Q: The target is 3-hydroxyacyl-[acyl-carrier-protein] dehydratase from Anaerospora hongkongensis.

Target sequence: MRSREMELLLPQRDPFLFVDELISADSREITGVMTYDTAFPFYQEYVPGKKTVPPTLLIEALVQCGGAGVNKLGITGRELWGLAALEKVRFFAAVSPGSSIKMVVQNHKLSSRLIKQSGESFCNGRRILRATWFCLKLNAALR

Starting nanobody, numbered sequentially: DVQLVESGGGLVQPGGSLRLSCAASESIATIPYFAWYRQGPGEQRELVAVIDDEGNTIYADSVKGRFTISRDNAKNMVYLLMSNLRPEDTAVYYCNRFLATPWGQGTQVTVSS

A: All structures and binding outcomes here are computed predictions, not measurements.

Q: Do the binder swaps Tyr33 to His in CDR1, Ile58 to Val in CDR2 and Arg97 to Lys in CDR3 strengthen binding?

A: No, predicted binding is weaker. Neither design docks reliably, so contacts cannot explain why.

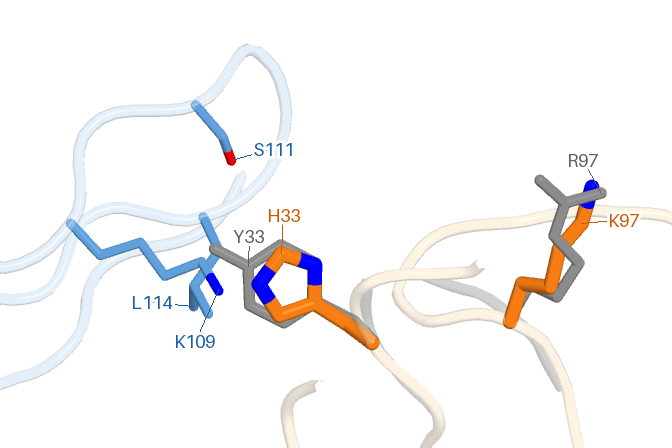
Tyr33 to His and Arg97 to Lys near target Lys109, Ser111 and Leu114, with the old binder overlaid on the new pose (old side chains gray, new orange, target blue). These views use one predicted model apiece and draw its polar contacts as dashes; some don't hold up in repeat predictions, and the text doesn't count them.

Q: How would you classify Ile58 to Met, in CDR2?

A: As affinity-reducing in the prediction. The binder's placement remains uncertain.

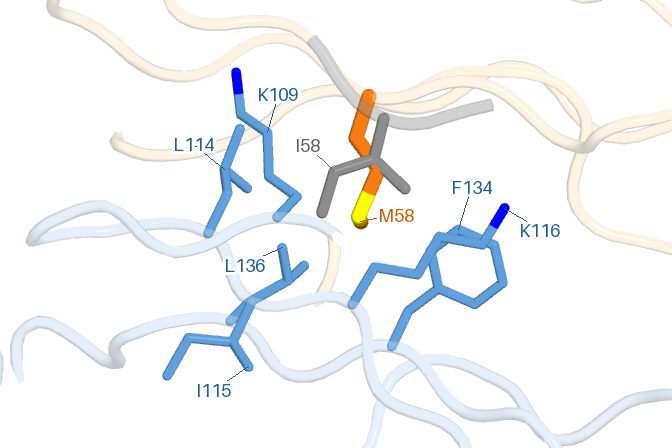
Ile58 to Met near target Lys109, Leu114 and Phe134.

Q: Does Pro32 to Phe, in CDR1, reduce binding?

A: Yes, the modelled binding drops, again without a dependable pose to interpret.

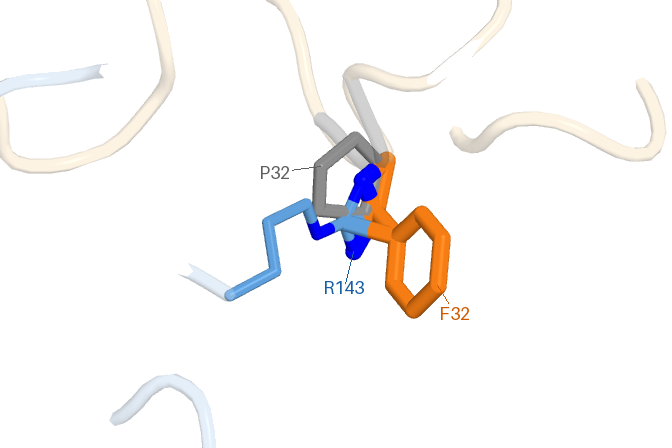
Pro32 to Phe near target Arg143, with the old binder overlaid on the new pose.

Q: How would Asp52 to Ser, in CDR2, change engagement?

A: It weakens predicted engagement. Docking stays unresolved, and the starting sequence remains the working design.

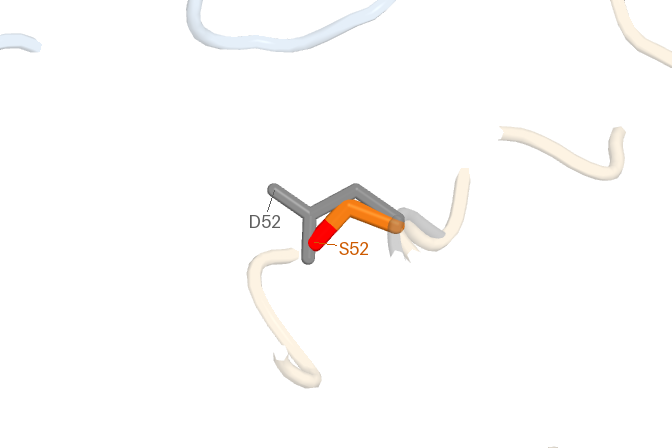
Asp52 to Ser, with the old binder overlaid on the new pose and no target residue nearby.

Q: Is the Thr57 to Ser variant, in CDR2, a stronger binder?

A: Yes, it is predicted to be, and it becomes the working design. A credible pose emerges, with Ser57 grazing target Lys109 and Leu114. Losing a methyl group may let the loop settle, though such light contact explains little.

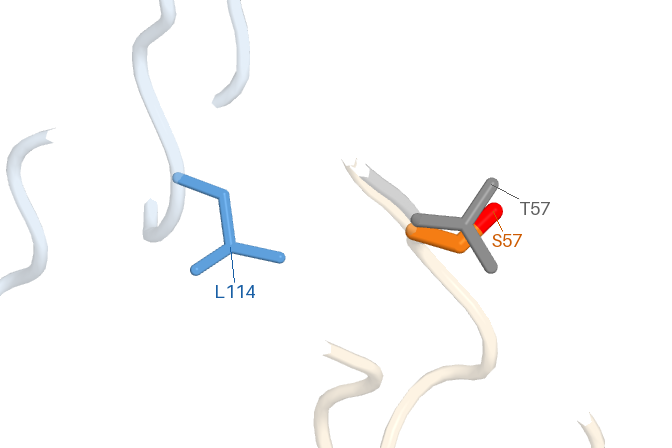
Thr57 to Ser near target Leu114.

Q: Where do Asp52 to Tyr, Ile58 to Val and Tyr59 to Arg, all in CDR2, fall together?

A: They are strongly affinity-reducing in the model, and the pose becomes unreliable. In the working design, Asp52 rests against target Arg113 and Leu114, Ile58 against Lys109, Leu114 and Phe134, and Tyr59 has a backbone hydrogen bond with Lys116. Arginine may be unwelcome near that lysine, but no swap is isolated.

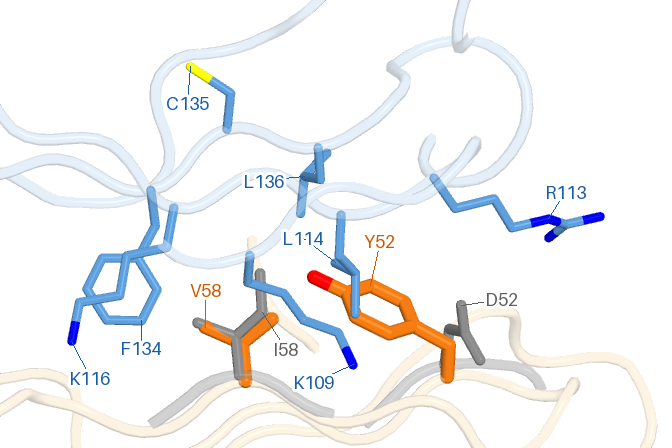
Ile58 to Val and Asp52 to Tyr, overlaid on the earlier pose near target Arg113, Leu114 and Phe134.

Q: Do Asp53 to Ala and Asn56 to Asp, in CDR2, reduce binding?

A: No, predicted binding increases, and both carry forward. Position 53 gives up its salt bridge with target Arg113 and keeps no steady contact. Asn56 only brushes Ser111 and Leu114, whereas Asp56 pairs with Lys109 and packs against Leu114. The new charge pair plausibly outweighs the lost one, though the swaps come together.

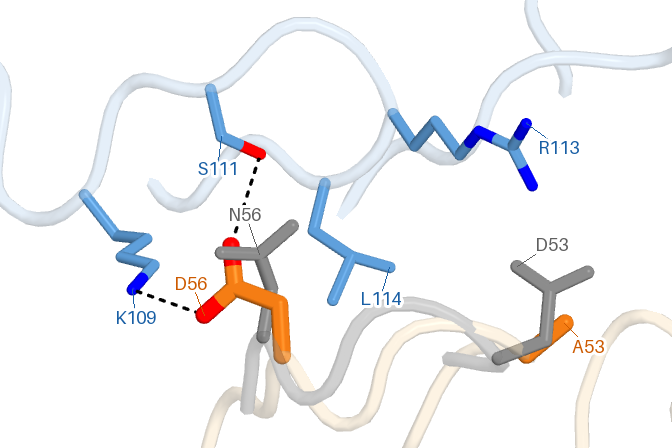
Asn56 to Asp and Asp53 to Ala near target Lys109, Arg113 and Leu114.

Q: What does Tyr33 to Phe do to engagement?

A: It is expected to weaken it. Both rings lie against target Leu114 and Leu136, but phenylalanine loses the hydrogen bond to the Lys137 backbone. Binder Val50 gains contact with Leu136, apparently too little to replace the hydroxyl.

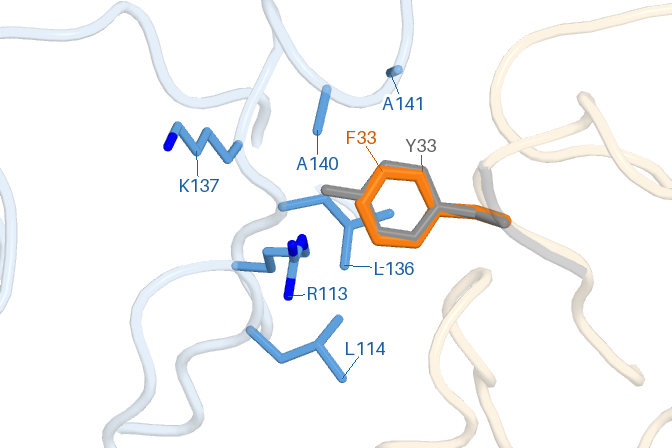
Tyr33 to Phe near target Leu114, Leu136 and Lys137.

Q: Do Tyr33 to Gln, Ala53 to Pro and Ile58 to Gly make a stronger binder?

A: No, a far weaker one by prediction, with no trustworthy pose. Ala53 has no steady contact to lose, but the other swaps remove the ring on target Leu114 and Leu136 and the side chain on Phe134. Lost hydrophobic packing is a likely cause, and proline may also strain the loop.

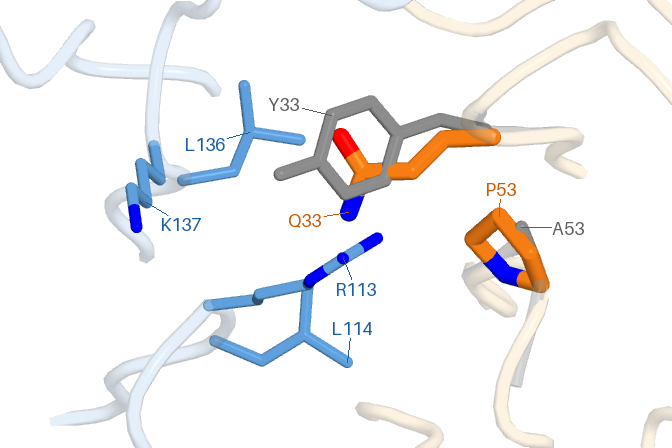
Tyr33 to Gln and Ala53 to Pro, overlaid on the earlier pose near target Arg113, Leu114 and Leu136.

Q: How do you classify Asp52 to Ser with Tyr59 to Ser?

A: Affinity-reducing, as computed. The serines preserve the contacts with target Arg113 and Leu114 and the backbone bond with Lys116. However, binder Leu47 leaves Ala85, and Asp56 shifts from Leu114 to Ser111, suggesting a subtly poorer fit.

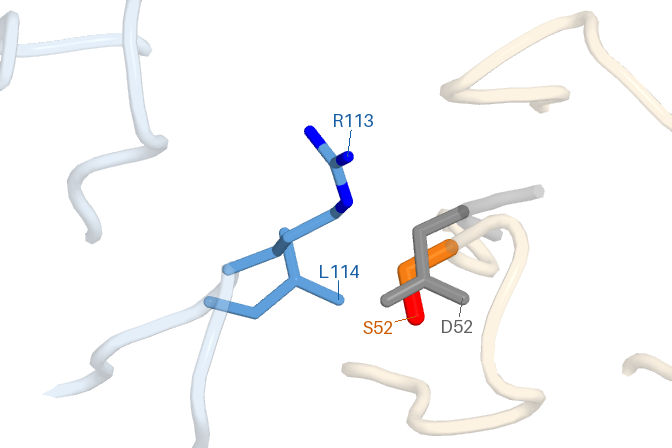
Asp52 to Ser near target Arg113 and Leu114.

Q: Does combining Thr30 to Ser in CDR1, Tyr33 to Phe and Asp52 to Ser reduce binding?

A: Yes, sharply in the prediction, and the pose becomes uncertain. Thr30 only skims target Leu142. Losing Tyr33's hydroxyl and Asp52's charge beside Arg113 may matter more, but their shares are unknown.

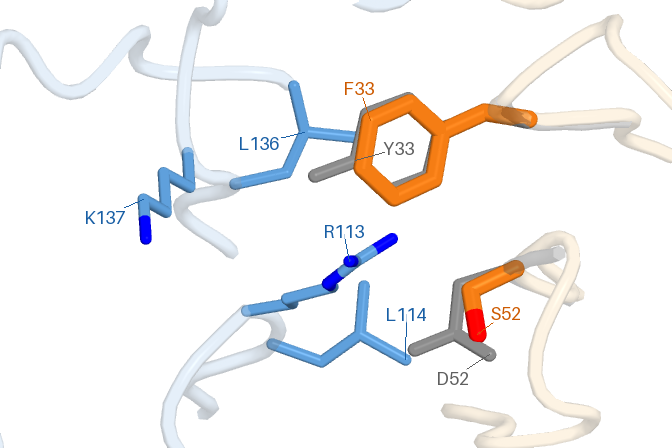
Tyr33 to Phe and Asp52 to Ser, overlaid on the earlier pose near target Arg113, Leu114 and Lys137.

Q: How would Ile58 to Met change engagement in the current working design?

A: It strengthens modelled engagement and is kept. Methionine touches the same target residues, Lys109, Leu114 and Phe134, while binder Asp52 slips off Leu114, so the contacts don't explain the gain. A flexible, unbranched chain may fit better, but only in this setting, since the same swap fares worse in the starting sequence.

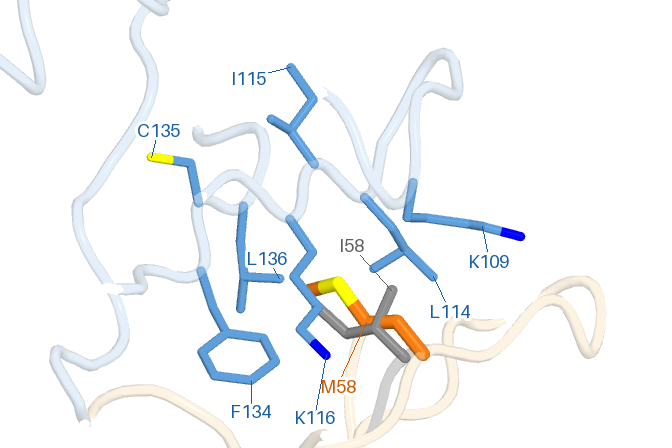
Ile58 to Met near target Lys109, Leu114 and Phe134.

Q: Is a variant with Asp52 to Gly and Ser57 to Gly stronger?

A: No, predicted binding is much weaker, with no settled pose. In the working design, Asp52 leans on target Arg113, and Ser57 has a backbone hydrogen bond with Lys109. Glycines may leave CDR2 too floppy to hold these.

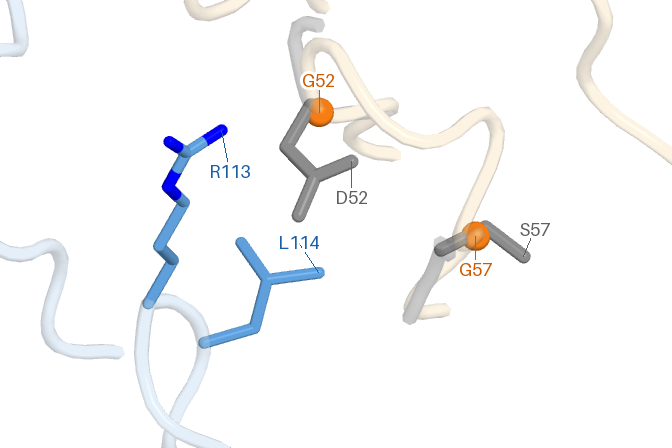
Ser57 to Gly and Asp52 to Gly, overlaid on the earlier pose near target Arg113 and Leu114.

Q: Which class fits Met58 to Gly with Phe98 to Trp, in CDR3?

A: Heavily affinity-reducing, the model says, and docking becomes doubtful. Glycine removes the side chain covering target Lys109, Leu114 and Phe134. Tryptophan may crowd the spot where Phe98 meets Ala84, Leu136 and Leu138. Either could be responsible.

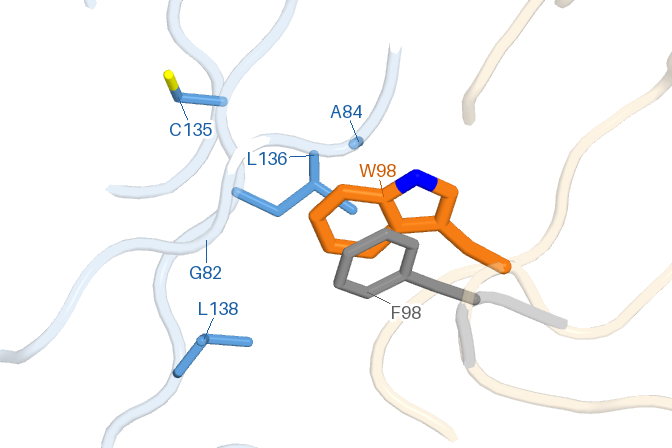
Phe98 to Trp, overlaid on the earlier pose near target Ala84, Leu136 and Leu138.

Q: Do Ala53 to Asp, Phe98 to Val and Leu99 to Phe reduce binding?

A: No, they raise predicted binding, and all join the working design. Asp53 restores the salt bridge with target Arg113, which binder Tyr33 stops touching. In CDR3, Val98 retains only Leu136, while Phe99 spreads over Gly82, Leu83, Ala84 and Leu138, where leucine just grazes Leu138. Moving the ring along seems to cover this nonpolar patch better, though the salt bridge may share the credit.

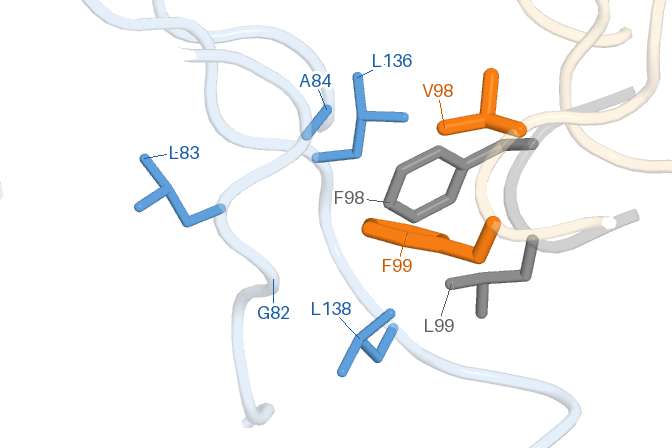
Leu99 to Phe and Phe98 to Val near target Gly82, Leu83, Ala84, Leu136 and Leu138.

Q: How would Tyr33 to Ser, Ser57 to Lys and Met58 to Gly affect engagement?

A: They greatly weaken predicted engagement, leaving no reliable pose. The swaps strip away the ring on target Leu114, Leu136 and Lys137 and the methionine, which now also reaches Ile115. They also put a positive charge near Lys109. Any of these could contribute.

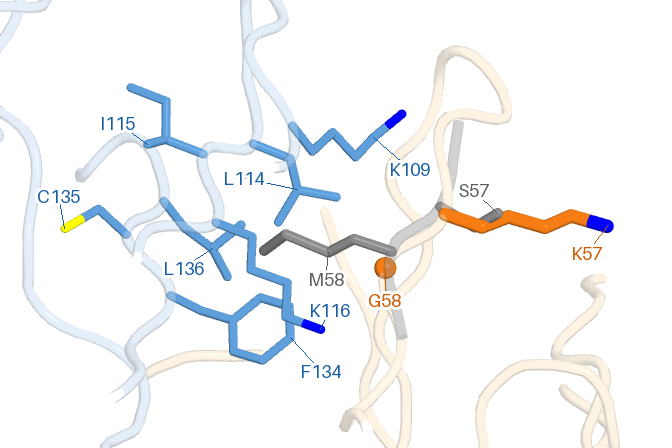
Met58 to Gly and Ser57 to Lys near target Lys109, Leu114 and Phe134.

Q: Do Tyr59 to Leu and Val98 to Phe give a stronger binder?

A: No, it is predicted to be far weaker. Leu59 loses the backbone bond with target Lys116 and only brushes it and Phe134. Phe98 adds Ala84 to its Leu136 contact, but binder Phe99 leaves Gly82 and Val50 leaves Leu136. New contacts, Tyr33 with Arg113 and Met58 with Lys116, apparently don't compensate. Adjacent rings may compete for space, though the swap at 59 could also be responsible.

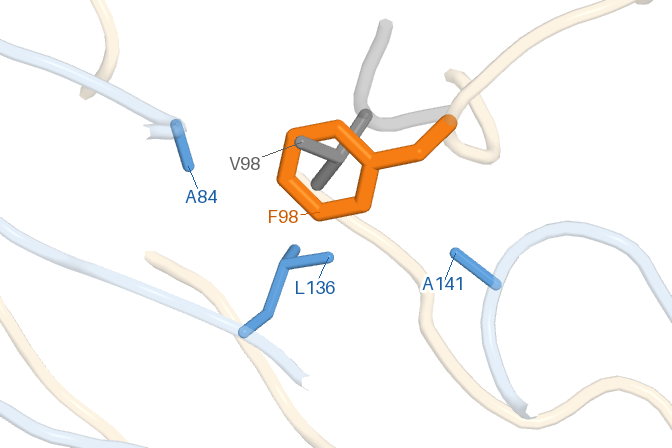
Val98 to Phe near target Ala84 and Leu136.

Q: Which design is best overall?

A: The working design from round 15, with Asp56, Ser57, Met58, Val98 and Phe99, and the original Asp53 restored. It has a confidently modelled interface and far better predicted binding than the start.

Final sequence: DVQLVESGGGLVQPGGSLRLSCAASESIATIPYFAWYRQGPGEQRELVAVIDDEGDSMYADSVKGRFTISRDNAKNMVYLLMSNLRPEDTAVYYCNRVFATPWGQGTQVTVSS

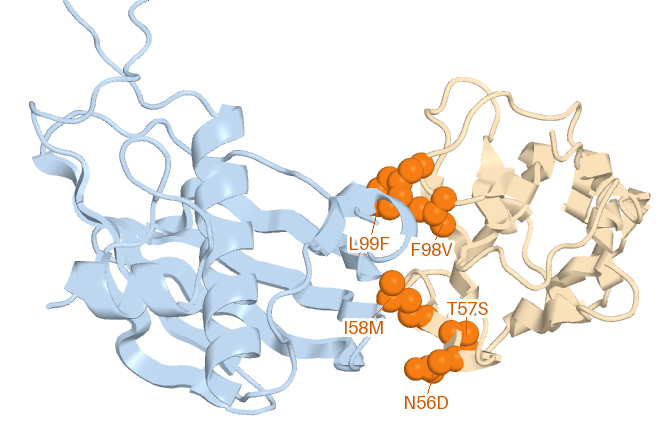
The final complex, with the target pale blue, the binder pale orange and changed side chains as orange spheres.

Q: What does this target want from a binder?

A: The predictions favor hydrophobic packing across its strands. Binder Tyr33 covers target Leu114 and Leu136, with its hydroxyl bonding to the Lys137 backbone. Met58 lies on Leu114, Ile115 and Phe134, with Leu47 and Val50 adding nonpolar contact nearby. A compact Val98 meets Leu136, beside an aromatic Phe99 over Gly82 to Ala84 and Leu138.

Around that core, they favor acids facing the target's basic residues: Asp53 and Glu54 at Arg113, Asp56 at Lys109, and framework Asp61 at Lys88 and Lys116. Small Ser57 and Tyr59 supply backbone hydrogen bonds with Lys109 and Lys116.

They disfavor losing Tyr33's hydroxyl. With less certainty, because these swaps come in combinations, they also disfavor replacing Asp52 or Tyr59, adding glycines or positive charges to the contacting stretch of CDR2, and placing a bulky ring at 98 beside Phe99.